# Substitutions in a nanobody against a bacterial toxin

The target was a bacterial toxin, possibly a single domain of it.

Target sequence: MEFEFDEKKSDGNKQKHGLNFYEAQILFFDNNALQLKTLTVDEERRYLLIAMLENKHWSLIFTIRELESGEGFTNKIRIISARRSRQKERDLYEKNKTDSTRIG

Starting nanobody (both chains are numbered sequentially, with no antibody scheme): QLQLQESGPGLVKPSETLSLTCTVSGGPVDSSESYWGWIRQPPGKGLEWIGDIYFALLPYYNPSLENRVTISVDTSKNQFSLKLSSVTAADTAVYYCARFELDGDDPPEIDVRGQGTLVTVSS

Predicted structure:
């Protein structure tokens, strides 16, 4: 899994929300993470990842970039922003976690 | 300089749909850190958060209004809108469009607000 991002935005995100985009990469390894597609019309599809880190819910916006490399084209995850999750996002995460474990 | 302007009918009949548009100037409506939405103030009462939409991604609505509210974004016109269905006299209020700032708390804090428009629900 390969990542990219704007360093200035990463620094700003740390100052504003307490998480830089190096740290935010850990969110992609939460087995209970919930990923939602956006319908934004900016020509680049964006995704919302809702995940937990250290008992806190984080909501991360990312896109998938196709990059030309020496071996052709590769896909990288471009991190755009990361913030603390809203109540509705926390509720969705917990519901999905419960449904996935099939707690009867 | 960011500016928000409400537009729409000032009078709506009971049971009909209240429809308002907010025109945004001085910045793009599809900014990745922006929440766009609506608040209202009924006569003699405090501000009530109606809902917001993050980046046209996912709407977040006040649970008391959720079944009647739709917020949408038109990036080509740099606008966002409110539809509130099945209105009654209780929906008479000054309606404001706003940009919100969020740090994980609900409801979000108001960053920038329009001038407000009075909508009266009356026969």
């Amino acid at each position: 899994m390969e990542f990219e991002f704007d360093e200035k935005k990463s620094d700003g995100n740390k100052q504003k929300h307490g998480l830089n985009f190096y740290e935010a990469q850990i969110l992609f390894f939460d087995n209970n993470a919930l990923q939602l597609k956006t319908l934004t019309v900016d020509e680049e599809r964006r995704y919302l990842l809702i995940a937990m880190l250290e008992n806190k819910h984080w909501s991360l916006i990312f896109t998938i970039r196709e990059l030309e490399s020496g071996e052709g084209f590769t896909n990288k995850i471009r991190i755009i922003s990361a913030r603390r999750s809203r109540q509705k996002e926390r509720d969705l995460y917990e519901k999905n976690k419960t449904d996935s474990t099939r707690i009867g | 300089q960011l500016q928000l302007q409400e537009s729409g009918p000032g009078l709506v009949k009971p049971s009909e749909t209240l429809s308002l548009t907010c025109t945004v100037s001085g910045g793009p409506v599809d900014s990745s850190e922006s929440y766009w939405g609506w608040i209202r103030q009924p006569p003699g009462k405090g501000l009530e958060w109606i809902g917001d939409i993050y980046f046209a991604l996912l709407p977040y609505y006040n649970p008391s209004l959720e079944n009647r509210v739709t917020i949408s974004v038109d990036t080509s016109k740099n606008q966002f809108s409110l539809k509130l269905s099945s209105v009654t006299a209780a929906d008479t209020a000054v309606y404001y469009c706003a940009r919100f700032e969020l740090d994980g708390d609900d409801p979000p804090e108001i960053d920038v607000r329009g001038q407000g428009t009075l909508v009266t629900v009356s026969s």

Every structure and change in binding described here was predicted by computation, and none was measured.

## D106W

Replacing the aspartate at position 106 of the nanobody's CDR3 with tryptophan lowered predicted affinity. D106 had formed a salt bridge with the target's R86, which a bulky, neutral ring cannot do. The variant could not be placed reliably on the toxin, so its contacts were unknown, but the lost charge pair was a likely cause. The starting design remained the parent.

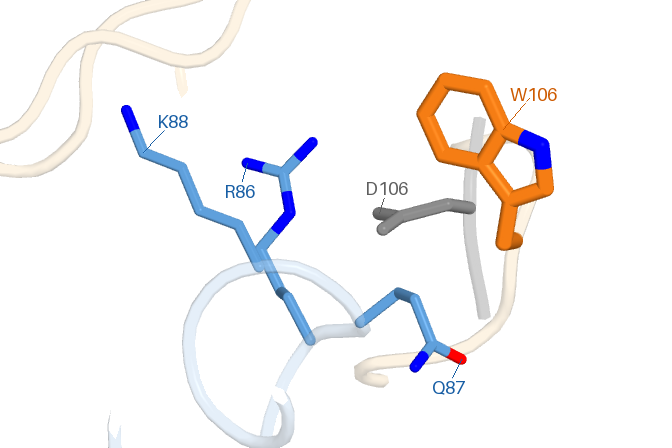
D106W overlaid on the parent's pose near target R86, Q87 and K88, with the old side chain in gray, the new one in orange and target residues in blue. Dashes in these pictures mark polar contacts in a single prediction; the description keeps to bonds found in a majority of the models.

## Y35S

The CDR1 substitution Y35S was predicted to bind better. The tyrosine had hydrogen-bonded to target R83 and rested against target R86, whereas the serine only grazed R86. Lost contacts do not explain a gain, though the large ring may have crowded the two arginines. This variant became the parent.

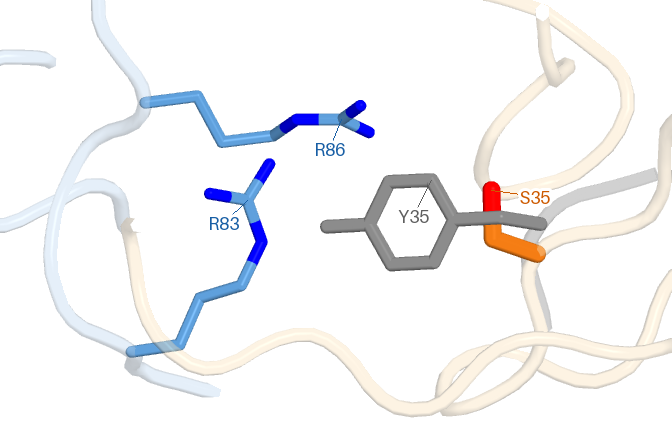
Y35S beside the target's R83 and R86.

## F55V and G104W

Combining F55V in CDR2 with G104W in CDR3 gave what was expected to be a weaker binder. F55 had lain against target R46 and I61, while the valine met target L39 and made a backbone hydrogen bond to target T38. At position 104, glycine's backbone hydrogen bond to target R90 gave way to tryptophan contact with target R84.

The pose also shifted, and the nanobody's S32 gained a hydrogen bond to target R46. Neither substitution could be blamed alone, and both were dropped.

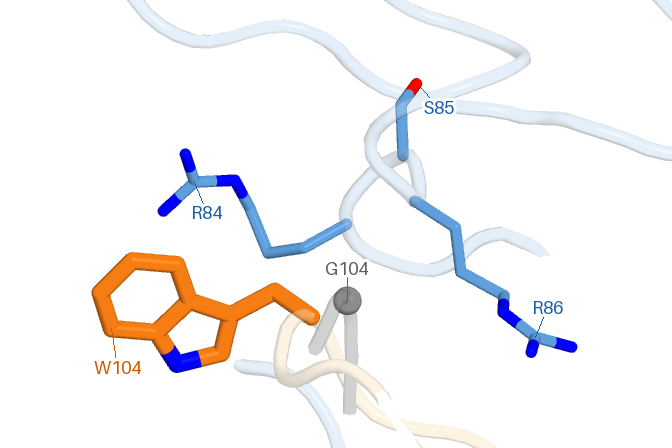
G104W with target residues R84, S85 and R86.

## D106Y

With tyrosine at CDR3 position 106, predicted affinity was far lower than the parent's. The salt bridge to target R86 disappeared, and the ring found no lasting partner. In the shifted pose, the nanobody's Y54 and F55 reached target L48, and F55 also met target Y47. However, its L57 left target T38 and its G104 lost the bond to target R90. Both aromatic replacements for D106 had fared poorly, suggesting that the negative charge mattered, and the aspartate stayed.

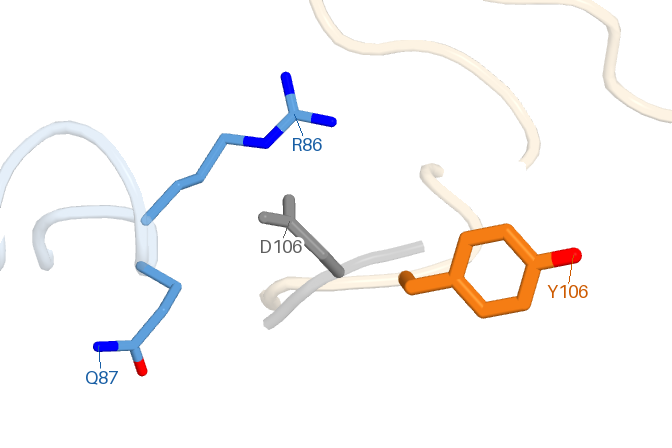
D106Y near the target's R86 and Q87.

## G104P

The G104P variant was predicted to bind far worse and was set aside. Proline leaned on target R84, but the backbone hydrogen bond from this CDR3 position to target R90 was gone. In CDR1, D30 gained a backbone hydrogen bond to target R46 while coming close to the like-charged target D42. Glycine allows backbone angles that proline's ring forbids, so the loop may have lost a shape it needed.

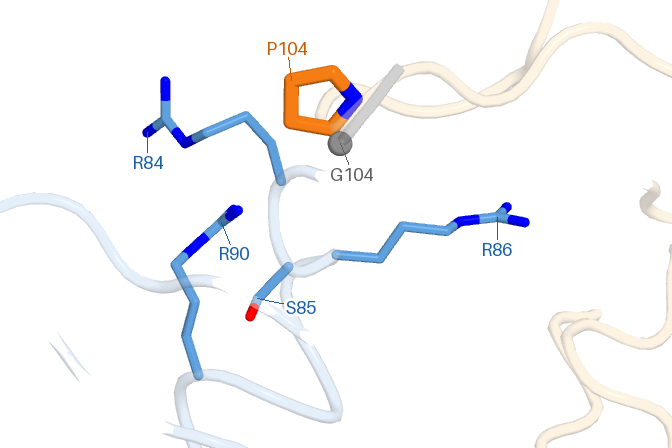
G104P alongside target R84, S85, R86 and R90.

## G104L and P108T

Two CDR3 substitutions, G104L and P108T, together sent predicted affinity sharply down. In the parent, G104 had bonded through its backbone to target R90, and P108 had brushed target R86. No trustworthy pose emerged for the variant. The result fitted a need for glycine at 104, although removing a loop-stiffening proline could also have contributed. Neither change was kept.

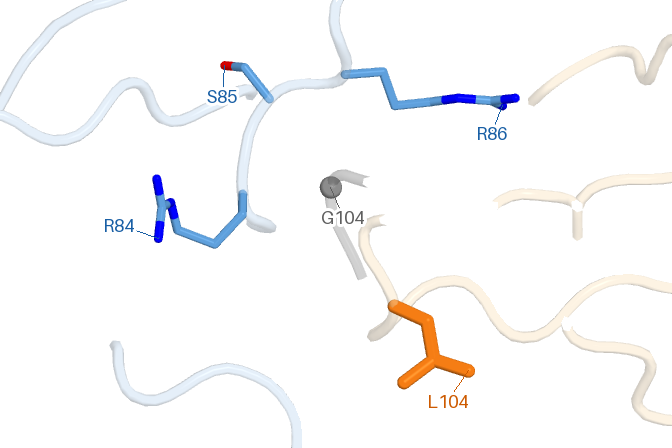
G104L superimposed on the parent's pose, with target R84, S85 and R86.

## Y60R

Y60R, in CDR2, was expected to make a much weaker binder. The tyrosine had nestled against target R86, K88 and E89 and hydrogen-bonded to E89. The variant's placement was too uncertain to read contacts from, but arginine would remove the aromatic surface and bring positive charge near two basic target residues. The parent kept Y60.

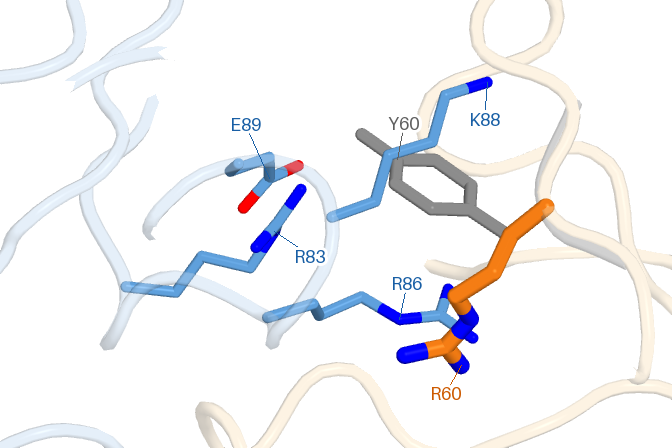
Y60R laid onto the parent's pose among target R83, R86, K88 and E89.

## L102D and P108W

Predicted binding was far worse when CDR3 carried both L102D and P108W. L102 had rested on target R83 and R86. The aspartate stayed against R83 alone and formed a salt bridge with it, while W108 lost proline's faint contact with R86.

The nanobody's D105 gained a salt bridge to target R90, but its G104 lost the hydrogen bond to that residue and its D106 lost the bridge to R86. New charge pairs apparently could not make up for disturbing the loop's original arrangement, and the pair was discarded.

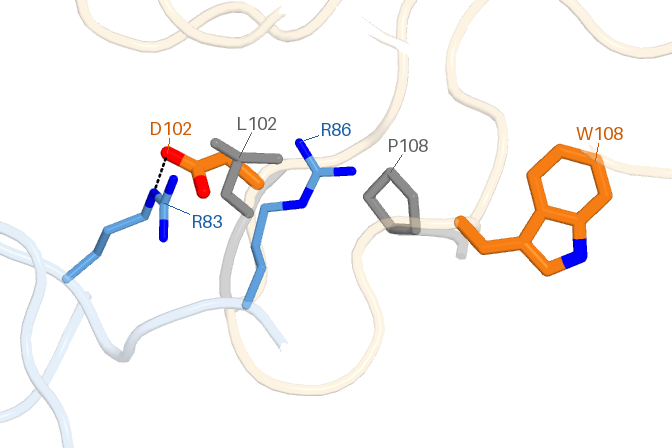
L102D and P108W with the target's R83 and R86.

## S34Y and P59T

Predicted affinity was higher with S34Y in CDR1 and P59T in CDR2. Neither serine nor tyrosine at 34 held a consistent contact with the toxin, and T59 preserved proline's backbone hydrogen bond to target K88. The gains appeared in CDR3, where D106 added a hydrogen bond to the backbone of target Q87 and P108 settled against target R86. The effect may therefore have been indirect, and it could not be assigned to either substitution. Both went into the new parent.

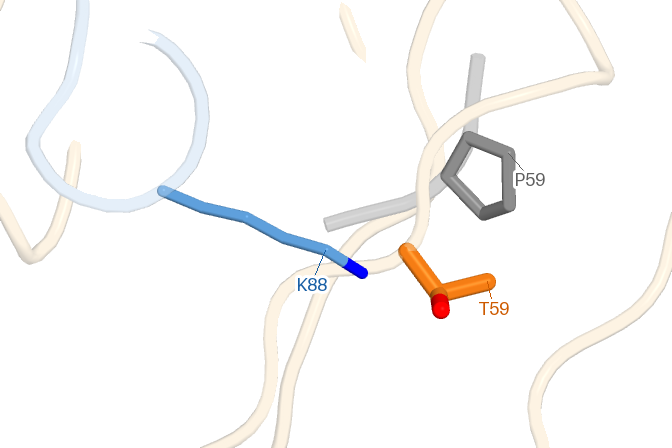
P59T next to the target's K88.

## D30T

The CDR1 variant D30T was expected to be a stronger binder. Aspartate had only skimmed target V41, whereas threonine sat against target L39, which the nanobody's F55 now contacted too. A neutral side chain with a methyl group plausibly suited this hydrophobic stretch better than a carboxylate, which is costly to pull out of water. D30T was carried forward.

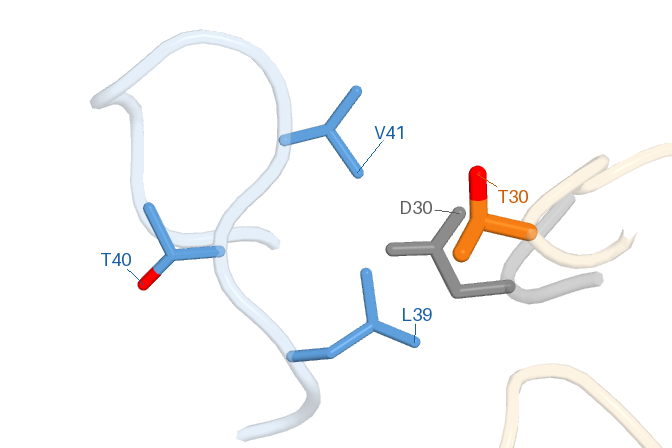
D30T beside target L39, T40 and V41.

## G104A

Adding just a methyl group to CDR3, through G104A, reduced predicted affinity. In this parent, glycine made only glancing contact with target R84 through Q87 and R90, and alanine did the same. Nearby, however, the nanobody's L102 came away from target R86. Even a small side chain seemed to disturb the loop, so glycine was retained.

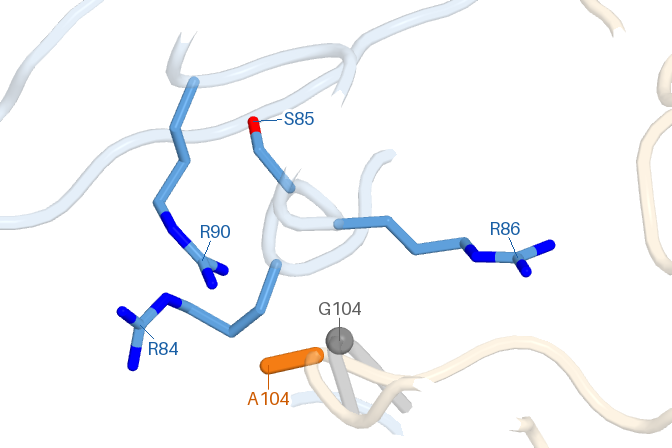
G104A with the target's R84, S85, R86 and R90.

## I110V

I110V left predicted affinity about the same. Neither isoleucine nor the shorter valine at this CDR3 position engaged the toxin in a sustained way, so there was probably little to gain or lose. The parent was unchanged.

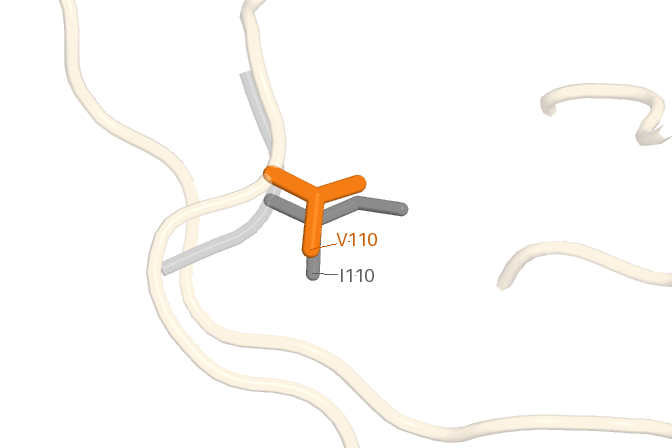
I110V, with no target residue near enough to draw.

## F55G

Removing the CDR2 ring with F55G made little difference to predicted binding. Phenylalanine had contacted target T38, L39, R46 and I61, while glycine merely grazed the first two. The nanobody's neighboring A56 picked up contact with L39 and may have compensated in part, but the contacts did not fully explain the tolerance. F55 stayed in the parent.

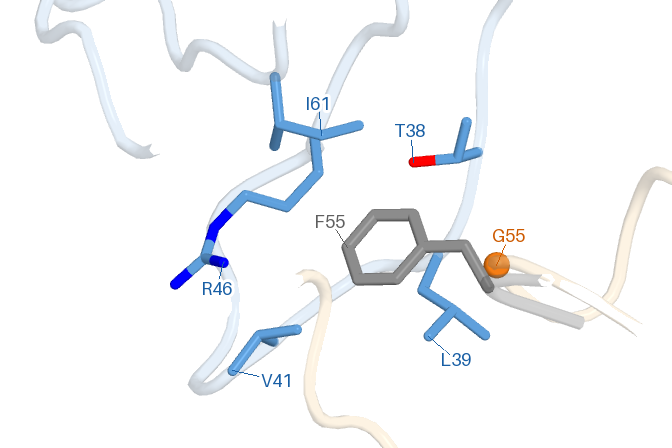
F55G among target T38, L39, V41, R46 and I61.

## D103T

The D103T variant was predicted to bind about as well as the parent. Both side chains made only marginal contact with target R84, and the nanobody's L102 lost its contact with target R86 at no evident cost. Unlike D106, this CDR3 aspartate had no salt bridge to lose, which may be why its charge was dispensable. The substitution was not adopted.

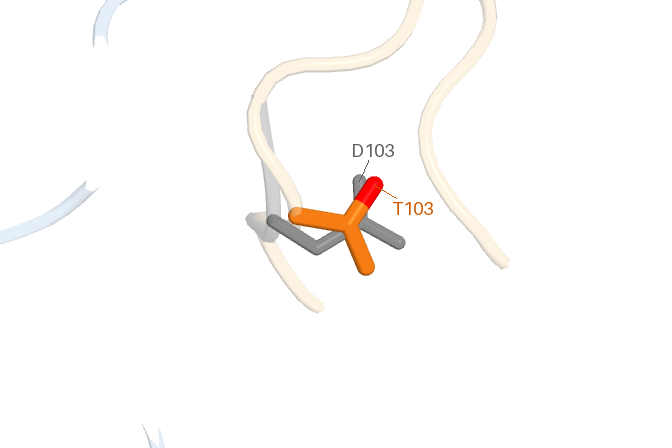
D103T, with no target residue within drawing distance.

## T30V

Swapping threonine for the similarly shaped valine in CDR1, T30V, kept predicted affinity roughly level. Position 30 traded its contact with target L39 for a light touch on target V41, while the nanobody's A56 took up contact with L39. Since valine did about as well without a hydroxyl, the earlier gain here may have come mainly from removing the charge. T30 remained.

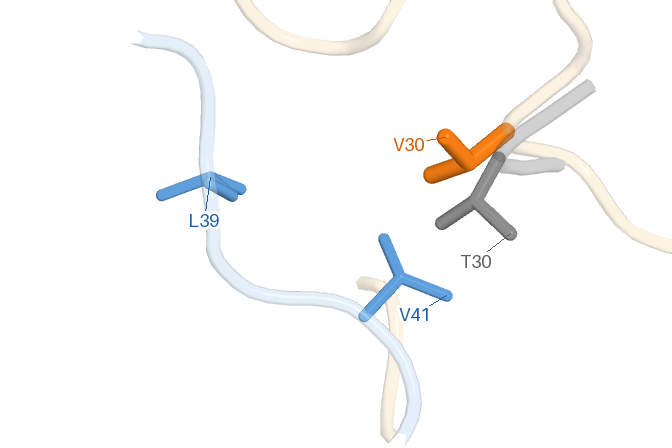
T30V near the target's L39 and V41.

## L58Y and G104A

L58Y in CDR2, paired with G104A in CDR3, was predicted to bind worse. Leucine had been in loose contact with target L48, E89 and L92. Tyrosine did more, lying against target L36, T38 and L48 and hydrogen-bonding to the backbone of target K37. Yet the nanobody's L102 left target R86, as it had with G104A alone. The alanine could have accounted for the decline, leaving tyrosine's own effect unknown. Neither was kept.

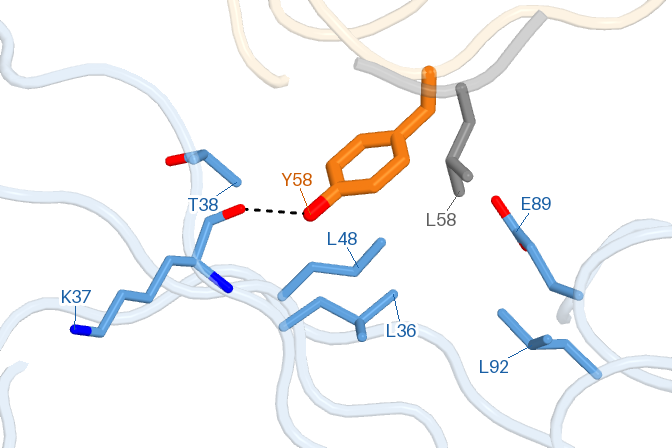
L58Y with target L36, K37, T38, L48, E89 and L92.

## L58V

The single substitution L58V was expected to give a weaker binder. Valine leaned on target K88 in place of leucine's light contacts with target L48, E89 and L92, and the nanobody's L102 again parted from target R86. The shorter, beta-branched side chain may have been less able to reach from CDR2 to the toxin's leucines. L58 was retained.

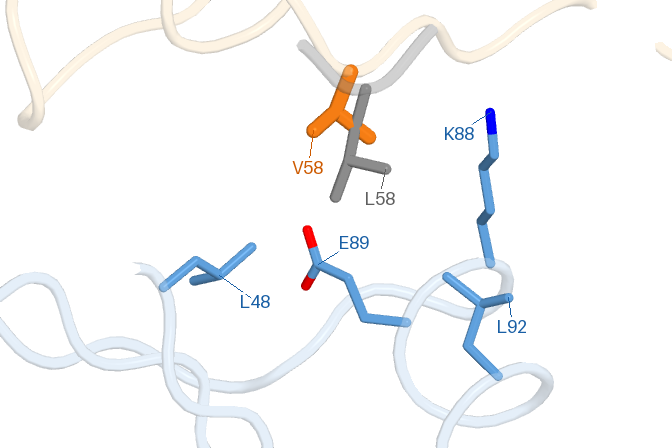
L58V among the target's L48, K88, E89 and L92.

## Y54D

Y54D, in CDR2, raised predicted affinity. The tyrosine had rested against target I61 and R83, whereas the aspartate lay near target E89, a meeting of like charges that would not itself explain a gain.

The surroundings also rearranged. The nanobody's S32 gained a hydrogen bond to target R46, and its F55 reached target L48 and exchanged packing against target L39 for a hydrogen bond between their backbones. Meanwhile, its L57 left target T38 and its Y60 lost the hydrogen bond to E89. Removing the large ring may, on balance, have let the loops seat better. This variant became the parent.

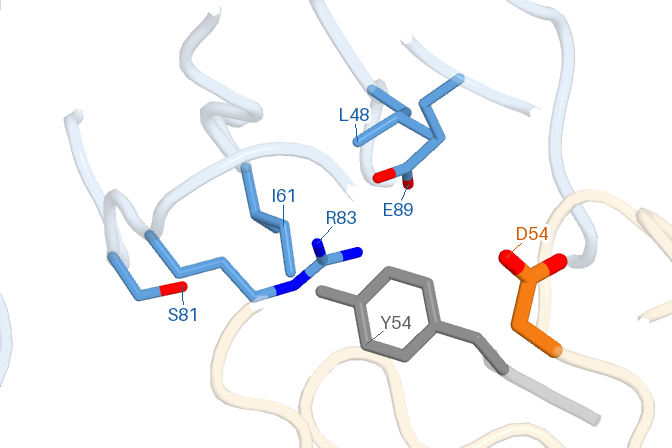
Y54D with target L48, I61, S81, R83 and E89.

## G104S

With G104S in CDR3, predicted affinity fell. Glycine had lightly skirted target R83 through R86 and R90, while serine pressed against R84. As with tryptophan and proline, contact with R84 accompanied a poorer result, suggesting again that glycine's small size or backbone freedom was worth more. The substitution was dropped.

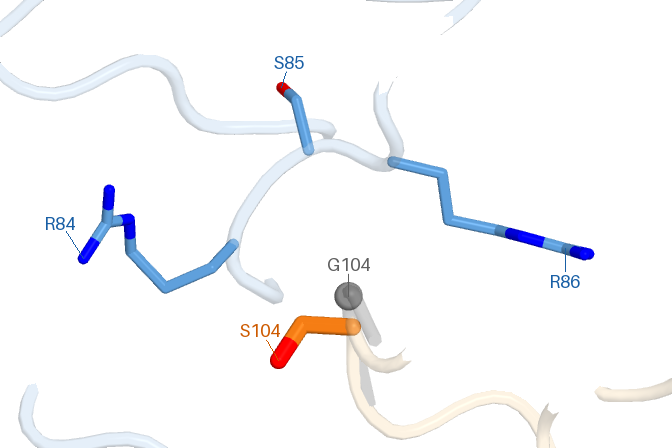
G104S beside target R84, S85 and R86.

## The design with D30T, S34Y, Y35S, Y54D and P59T

The best design overall carried these five substitutions. It was predicted to bind far better than the start, and its interface was modelled with confidence.

Final sequence: QLQLQESGPGLVKPSETLSLTCTVSGGPVTSSEYSWGWIRQPPGKGLEWIGDIDFALLTYYNPSLENRVTISVDTSKNQFSLKLSSVTAADTAVYYCARFELDGDDPPEIDVRGQGTLVTVSS

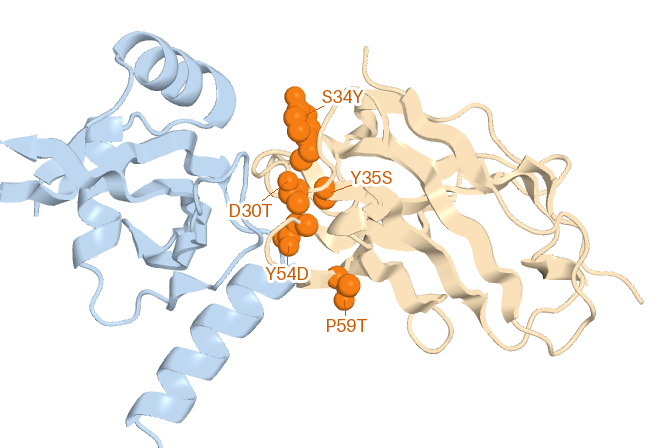
The whole final complex, with the target in pale blue, the nanobody in pale orange and side chains that differ from the start as orange spheres.

## What this target wants from a binder

The predictions favored a binder that surrounded the target's R86 with both acidic and nonpolar side chains. The nanobody's D52 and D106 formed salt bridges with it, while Y60, L102 and P108 lay against it. Nearby, the binder's T59 hydrogen-bonded to target K88 and its E101 paired with target K16. Single substitutions supported the aspartate at 106 and the tyrosine at 60 most directly. L102 and P108 changed only in pairs of substitutions, and D52 and E101 were never varied.

A second, more hydrophobic patch included the target's L36, L39, L48, I61 and L92. There the predictions favored a neutral threonine or valine at binder position 30 and leucine over valine at 58. The binder's F55 made broad contact with this patch, although glycine did about as well. Smaller polar residues, serine at 35 and aspartate at 54, were preferred to tyrosines.

The changes to avoid, by these predictions, were aromatic rings at binder position 106, arginine at 60 and replacement of G104. Every variant that gave position 104 a side chain was predicted to bind worse, even when that side chain made a contact of its own.